# Designing an antibody against an Enterococcus DUF1659 protein

The target, a DUF1659 domain-containing protein from Enterococcus: MKTLDSTKLTVVLKEPGVEKTKKQNLANITPNPEEAQIFDLGDILASFAPDATICESVIKTEQVSYRK

The starting antibody Fv: VH: EVQLQQFGAELVKPGASVKISCKASGYTFTDHDMDWVKQSHGKSLEWIGDIDPDDGGTVYNQKFKGKATLTVDKSSSTAYMELRSLTSEDTAIYYCAREDLFQIFHWGQGTSVTVSS VL: DIVMTQSPSSLSVSAGEKVTMSCKSSQSYYDKRNGSNFLAWYQQKPGQPPKLLISGASTRASGVPDRFTGSGSGTDFTLTISSVQAEDLAVYYCQNYYKGLYTFGAGTKLELK

The predicted pose of the binder on its target:
Amino acid sequence: MKTLDSTKLTVVLKEPGVEKTKKQNLANITPNPEEAQIFDLGDILASFAPDATICESVIKTEQVSYRK
Amino acid sequence: EVQLQQFGAELVKPGASVKISCKASGYTFTDHDMDWVKQSHGKSLEWIGDIDPDDGGTVYNQKFKGKATLTVDKSSSTAYMELRSLTSEDTAIYYCAREDLFQIFHWGQGTSVTVSS
Amino acid sequence: DIVMTQSPSSLSVSAGEKVTMSCKSSQSYYDKRNGSNFLAWYQQKPGQPPKLLISGASTRASGVPDRFTGSGSGTDFTLTISSVQAEDLAVYYCQNYYKGLYTFGAGTKLELK
Repeated sequence: MKTLDSTKLTVVLKEPGVEKTKKQNLANITPNPEEAQIFDLGDILASFAPDATICESVIKTEQVSYRK
Repeated sequence: EVQLQQFGAELVKPGASVKISCKASGYTFTDHDMDWVKQSHGKSLEWIGDIDPDDGGTVYNQKFKGKATLTVDKSSSTAYMELRSLTSEDTAIYYCAREDLFQIFHWGQGTSVTVSS
Repeated sequence: DIVMTQSPSSLSVSAGEKVTMSCKSSQSYYDKRNGSNFLAWYQQKPGQPPKLLISGASTRASGVPDRFTGSGSGTDFTLTISSVQAEDLAVYYCQNYYKGLYTFGAGTKLELK
């Protein structure tokens, strides 16, 4: 039996003129989010960052268990 | 509960180097930048720099470039700061702090570094 | 480089009095979306590390009493304690973020008479 244990999204924020990116993590996300929802969440988090900061990317991390 | 464990004291000679540690627990170590802050006795707080534990990326305060080096060990959830070419001006308390949202620091208890001959 | 100027450097007041302290930054990090700078206030009691009081100029951290109020925007910020209590004896630091760099003010020391 295959079980999706958790989904985490890591929003990568890029501020122009700053080489190092910053990351914000969203744990306990609803399983199987749609791509549009993922980008919407990224844009929401960027709106709390400095004005010129954008969502550069979002990394989805999933943990899956296989049980006999 | 977020905890940043620092050991309380280091006694070092002028010209030597010291590497101080900050062991993190209660959260995912690679999810948050780690910041380092100097507080000399009777003086204000000085931000030294930060490090992203996930990829090792750093930003330094210009004043501390060449003095401080920030590294991490992901396997032990430990951040490190090395101070080189120590002088009496490096005598201070050094804090590590977990960073959230560009301004929120959760601080360790600090390590007192004393540089004396 | 950002300079953070705090005033006064120290205050001596009686318990129950209202206290106001100032923090001014040399650079404005105005944010149209948030409407405020990325400014924080920290409290440091004797022998302890700093503790977050206020983020985003005006948002209280969890567990911070209502008597602490942060306000201001642009380059001028204020921390107000509406009725000072004995446990508020500390140094108060403002902190700003600007383009990857963090800067602290020199602090305002609060003493009780």

Binder residues carry H: (heavy) or L: (light), numbered sequentially along each chain; target residues have no prefix. Every structure and binding outcome here was predicted, and none was measured.

The site had two faces. One presented K8, K20, K22 and K23 to acidic heavy-chain residues. The other, a helix end and loop running from A46 to T53, met CDR-L1. Between them, the CDR3 loops reached L13, E15, K22, A49 and P50.

1. The first trial combined H:D50->E, at a salt bridge to K20 and K22, with L:K32->V, L:R33->Y and L:Y102->Q. L:R33 had hydrogen-bonded to the backbone between A46 and T53, while L:K32 grazed D51 and L:Y102 grazed K22. The predicted consequence for complex formation was a large loss. No reliable pose emerged; losing arginine's many hydrogen-bond donors may have contributed.

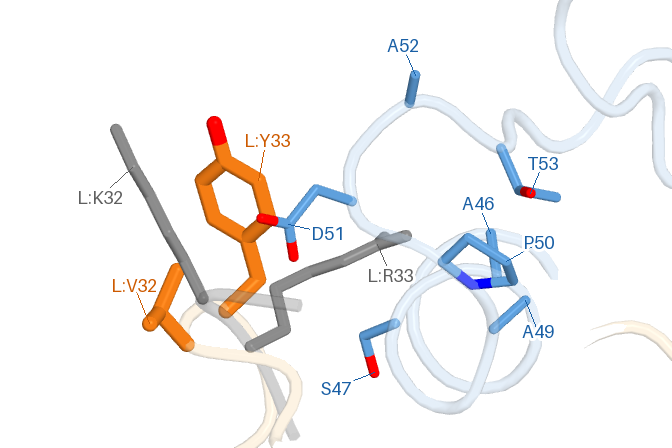
L:R33->Y and L:K32->V by target A46, S47 and A49 to T53, with old side chains gray, new ones orange and target residues blue. Only one of the repeated predictions is pictured each time, with dashes for its possible hydrogen bonds; the discussion ignores those that don't recur across predictions.

2. Next came H:F102->Y, L:D31->N and L:N34->S. H:F102 had rested on L13, K22, A49 and P50, L:D31 near D51, and L:N34 against F48 and A49. This variant was predicted to bind more tightly than the start, and all three changes were kept. The tyrosine retained K22, A49 and P50, and L:N31 hydrogen-bonded to the backbone of S47 to A49. Removing a negative charge beside D51 plausibly helped.

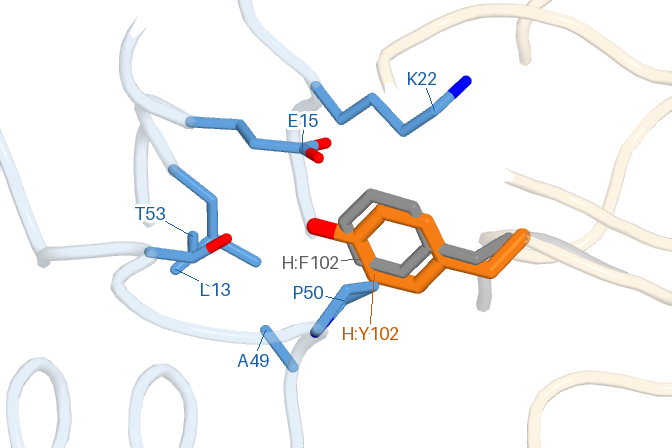
H:F102->Y among target L13, K22, A49 and P50.

3. H:T58->N, at the edge of K20, accompanied H:Y102->D and L:R33->I. The tyrosine had covered K22, A49 and P50, and the arginine S47 and F48. Much weaker binding was expected than for the best design so far. The complex could not be modelled reliably, perhaps because two substantial contacts were removed together.

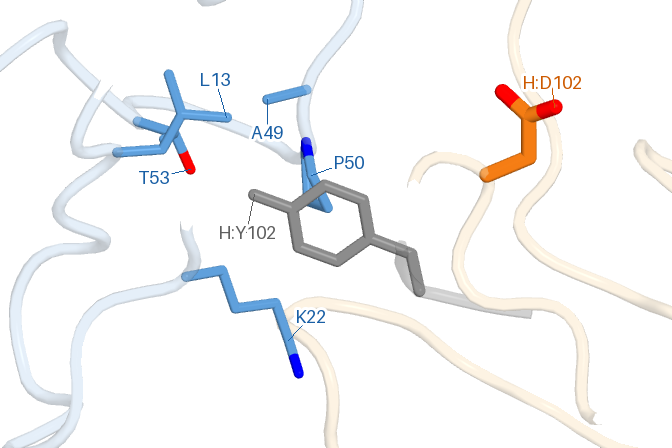
H:Y102->D, overlaid on the earlier pose, by target K22, A49 and P50.

4. H:V59->L altered a K20 contact, H:Y102->R the central ring, L:N31->D the bonds to S47 through A49, and L:G100->D a spot near E15 and V18. The modelled consequence was a large loss. H:R102 held only P50, and L:D100 lay close to E15, suggesting poorer packing and charge repulsion.

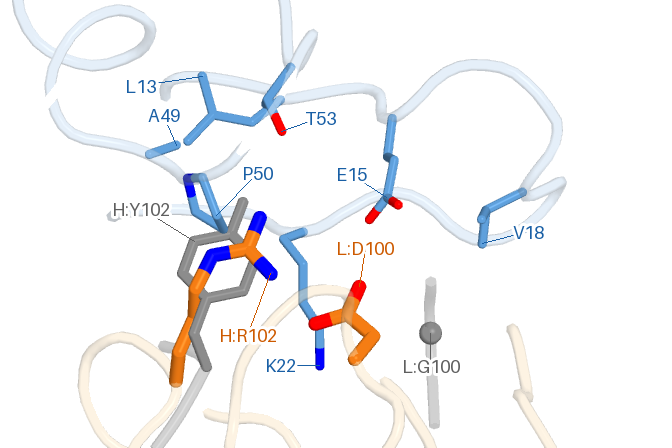
H:Y102->R and L:G100->D near target E15, V18, K22 and P50.

5. This trial made H:D31->E, at K8 and N25; H:V59->I, at K20; and H:L101->F, at K22 and Q24. The variant was predicted to bind more tightly than the best design so far, and replaced it. The first two positions kept their partners, while H:F101 reached F48 and A49. That hydrophobic contact was a likely benefit, though not tested separately.

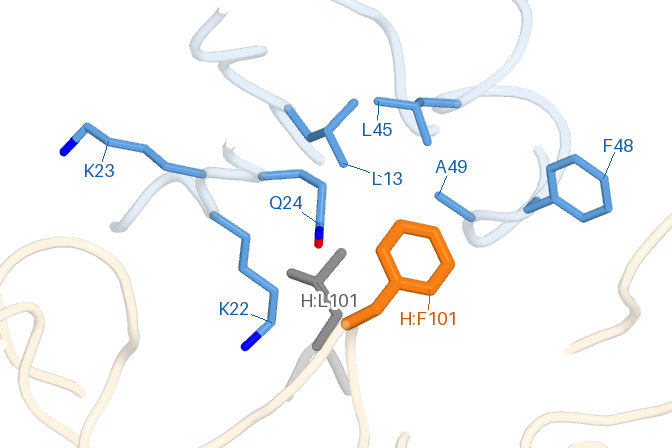
H:L101->F among target K22, Q24, F48 and A49.

6. L:N31->Y, L:F38->S and L:Y97->Q replaced residues touching, respectively, F48; A49 and P50; and E15, K22 and P50. Weaker binding was expected. L:Y31 moved onto A49 and P50, but the serine lost contact and the glutamine scarcely reached the target. One added ring apparently could not replace two.

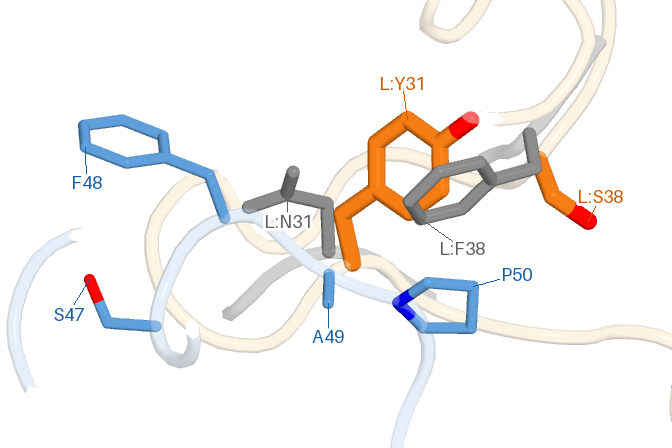
L:N31->Y and L:F38->S beside target S47 to P50.

7. H:D52->R reversed a charge paired with K23, alongside L:N31->Y at F48 and L:G100->D near E15 and V18. The computed consequence was a large loss. H:R52 bonded to T21 and L:D100 paired with K20 and K22, but K23 lost its bridges to H:D52 and H:D55. A positive charge probably suited this lysine-rich face poorly.

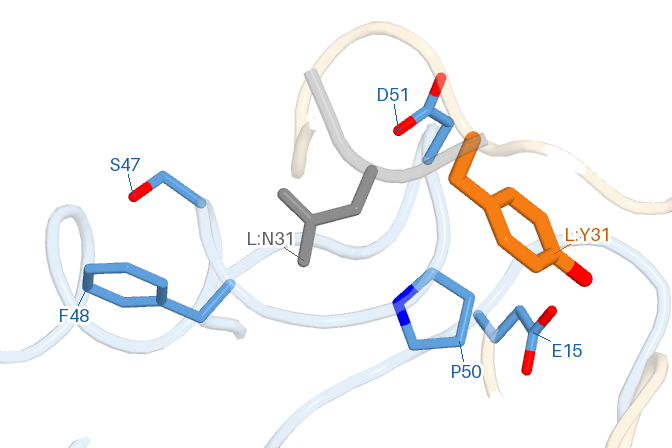
L:N31->Y near target F48, P50 and D51.

8. H:E99->D shortened a partner of K22, L:K32->Y changed a D51 contact, and L:Y97->L removed the ring touching E15, K22 and P50. The variant was predicted to bind about as tightly as the best design so far, and was not adopted. H:D99 kept its salt bridge, while the leucine only brushed P50. New backbone bonds from CDR-L1 to D51 and A46 may have compensated.

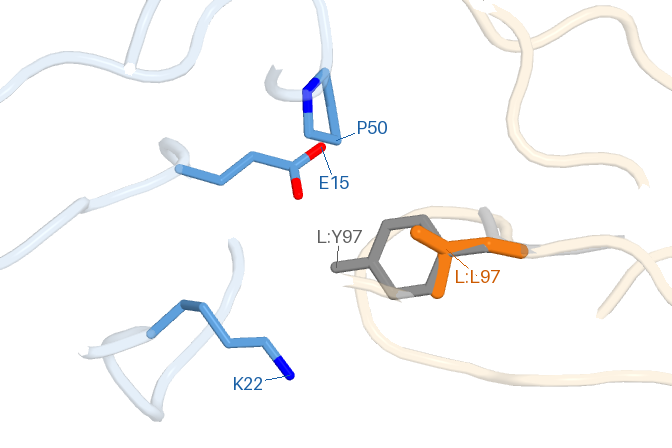
L:Y97->L by target E15, K22 and P50.

9. H:D54->Y, on the fringe of K23, joined H:Y102->E and L:Y97->F, which replaced two tyrosines touching K22 and P50. Much weaker binding was expected. The pose shifted, H:E102 made no lasting contact, and L:F97 lay against K20 and K22. Glutamate seemed a poor match for the nonpolar A49 and P50.

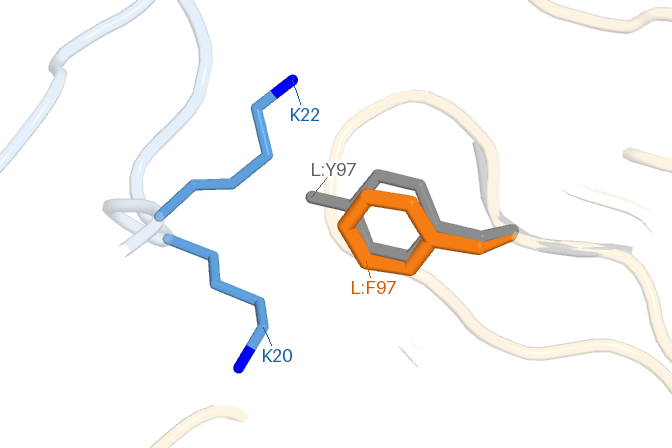
L:Y97->F by target K20 and K22, with the old binder overlaid on the new pose.

10. H:Y102->M, L:F38->R and L:Y97->K replaced three rings around P50, while L:K32->S changed a D51 contact. The predicted consequence was a large loss. The methionine kept K22 and A49, and L:R38 bonded to the F48 backbone, but none of the three packed against P50. Repulsion between L:K97 and K22 may have added to the cost.

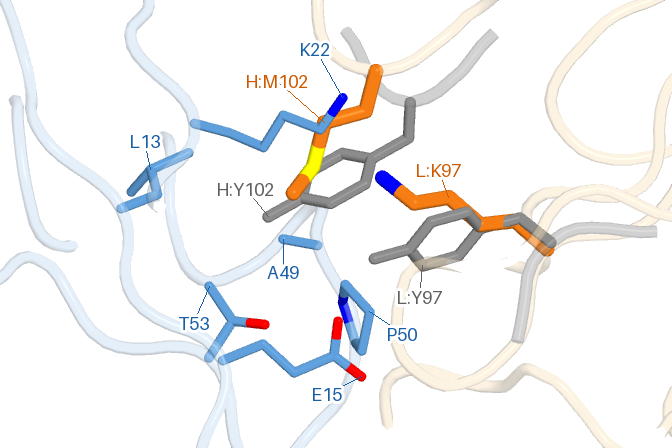
H:Y102->M and L:Y97->K around target E15, K22, A49 and P50.

11. H:D55->Q neutralized a partner of K23, H:I59->E altered a K20 contact, and L:Y97->W enlarged the ring at E15, K22 and P50. The variant was predicted to bind far less tightly. All three still touched the target, but the tryptophan left P50 and L:N31 left F48. These modest differences did not readily explain so large a drop.

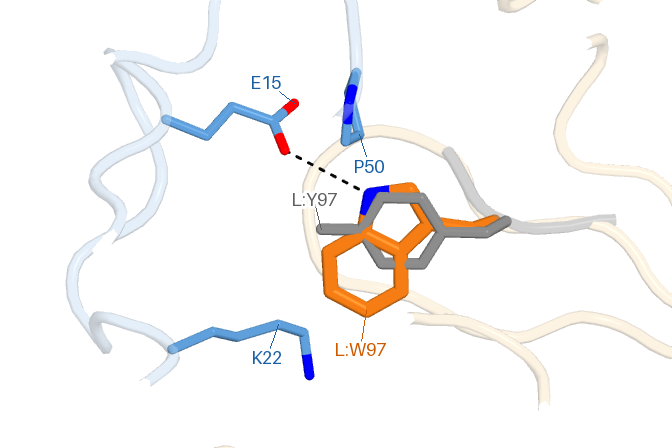
L:Y97->W by target E15, K22 and P50.

12. H:E31->D, at K8 and N25, came with H:Y102->W, at K22, A49 and P50, and L:Y29->L, at E15 and P50. Much weaker binding was expected. H:D31 kept its partners and L:L29 lost contact. The tryptophan spread onto L13, Q24, L45 and F48, while H:F101 left F48 and A49, so the larger ring may have displaced its neighbor.

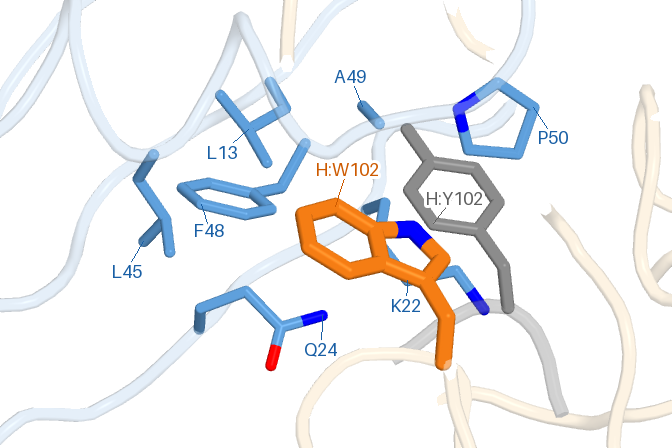
H:Y102->W among target L13, K22, Q24, L45 and F48 to P50.

13. H:F101->L, H:Y102->F and L:N31->D restored starting residues where the binder had touched F48, A49, P50 and K22. The modelled consequence was a large loss. H:F102 kept the tyrosine's partners, but H:L101 only grazed Q24 and L:D31 again sat near D51. This supported the earlier gains as a group, probably through better packing and less repulsion.

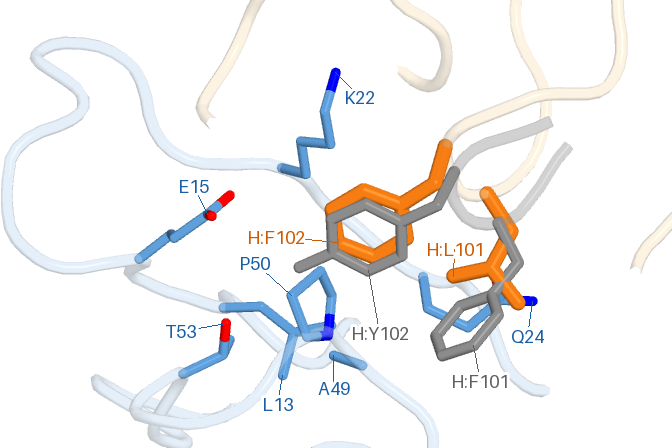
H:Y102->F and H:F101->L near target K22, Q24, A49 and P50.

14. H:E31->T removed the acid facing K8. With it came H:T58->E near K20, L:K32->N at D51, and L:G100->Q near E15 and V18. The variant was predicted to bind less tightly. The threonine held N25 but lost the salt bridge, which new hydrogen bonds to D51 and K20 apparently did not offset.

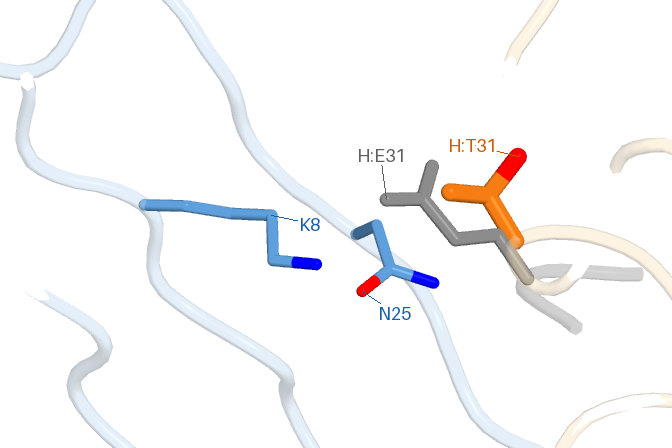
H:E31->T beside target K8 and N25.

15. L:F38->Y changed a contact with A49 and P50, while L:G100->F and L:Y102->F changed slight contacts with E15 and V18, and with K22. Much weaker binding was expected. L:F100 packed on E15, V18, T21 and K22, but H:Y102 lost K22 and L:Y29 its bond to E15. A side chain in place of glycine may have disturbed the surrounding packing.

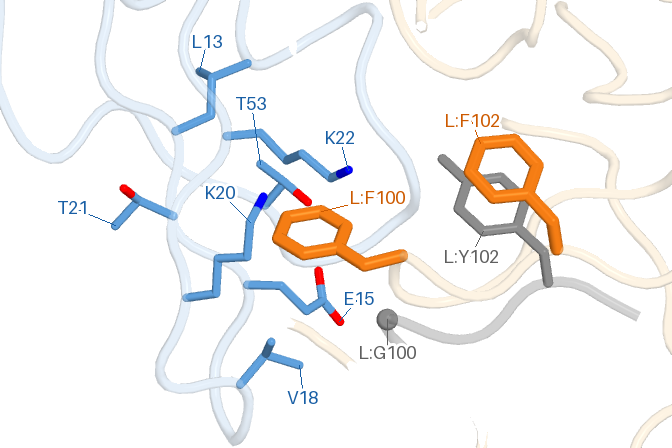
L:G100->F and L:Y102->F near target E15, V18, T21 and K22.

16. L:Y30->R, at the edge of D51, joined L:R33->A, at S47 and F48, and L:Y97->Q, at E15, K22 and P50. The predicted consequence was a loss. L:R30 and L:A33 made backbone bonds to D51 and S47, while the glutamine only brushed P50. Shedding two large contacting side chains was a plausible cause.

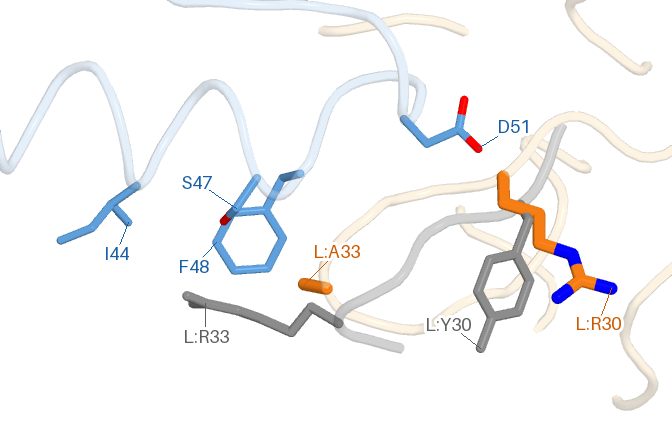
L:R33->A and L:Y30->R by target S47, F48 and D51.

17. H:G57->E, near K20, accompanied H:Y102->V, L:Y29->I and L:Y97->I, replacing three tyrosines that touched P50. The variant was predicted to bind far less tightly. No dependable pose was found, perhaps because short branched side chains could not fill the space of three rings.

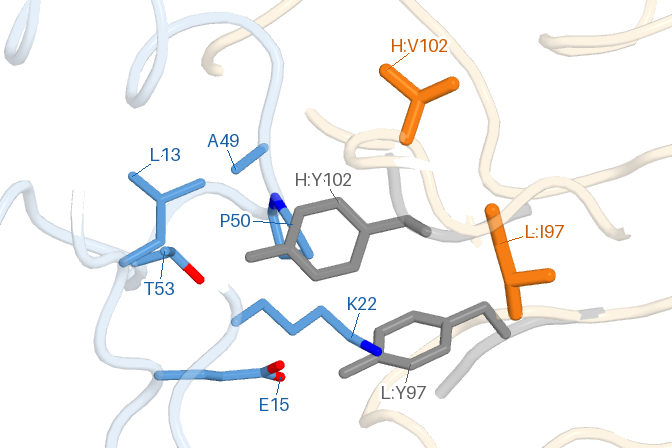
H:Y102->V and L:Y97->I, overlaid on the earlier pose, near target E15, K22 and P50.

18. H:D55->T removed a bridge to K23, H:G57->A added a methyl near K20, H:D100->E lengthened a residue with no lasting contact, and L:Y29->T removed a ring at E15 and P50. Stronger binding was expected, and all four changes were kept. Neither threonine held the target, but H:A57 packed on K20, H:E100 bonded to Q24, and H:D52 and H:D54 gained packing against K20 and K23. A closer heavy-chain fit may have outweighed the losses.

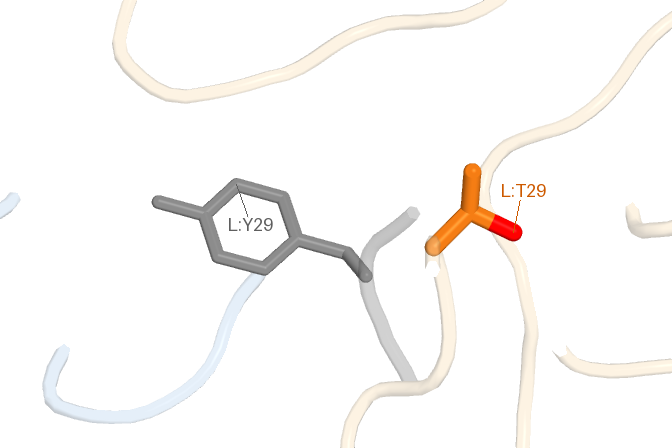
L:Y29->T, with the old binder overlaid on the new pose and no target residue near enough to draw.

The best design overall combined trials 2, 5 and 18, and was predicted to bind far better than the start: VH: EVQLQQFGAELVKPGASVKISCKASGYTFTEHDMDWVKQSHGKSLEWIGDIDPDTGATIYNQKFKGKATLTVDKSSSTAYMELRSLTSEDTAIYYCAREEFYQIFHWGQGTSVTVSS VL: DIVMTQSPSSLSVSAGEKVTMSCKSSQSTYNKRSGSNFLAWYQQKPGQPPKLLISGASTRASGVPDRFTGSGSGTDFTLTISSVQAEDLAVYYCQNYYKGLYTFGAGTKLELK

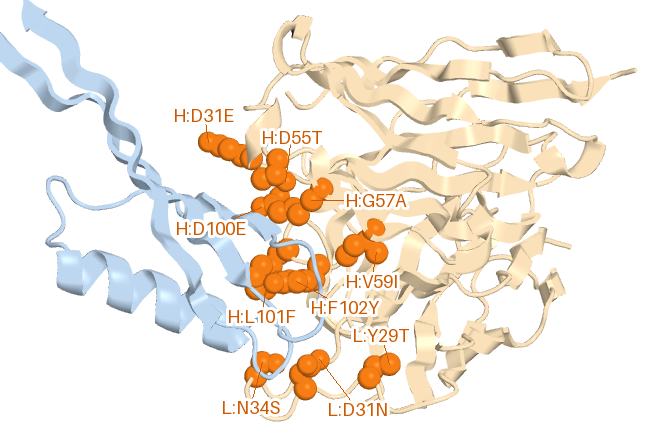
The final complex, with target pale blue, binder pale orange and side chains differing from the start as orange spheres.

The predictions favored acids facing the target's lysines: H:E31 for K8, H:D33 and H:D50 for K20 and K22, H:E99 for K22, and H:D52 and H:D54 for K23. Nonpolar H:A57 and H:I59 suited K20, and H:E100 reached Q24. They also favored rings over the patch around F48, A49 and P50, supplied by H:F101, H:Y102 and L:F38. L:Y97 linked P50 to E15, though leucine was tolerated in one combination. Along the A46 to T53 backbone, they favored hydrogen-bond donors, namely neutral L:N31 and positive L:R33.

Because changes came in groups, the cautions remain inferences. The predictions disfavored replacing H:Y102, even with a larger ring, putting an acid at L:31 near D51, adding positive charge beside the lysines, giving L:G100 a side chain, and removing several rings around P50 at once.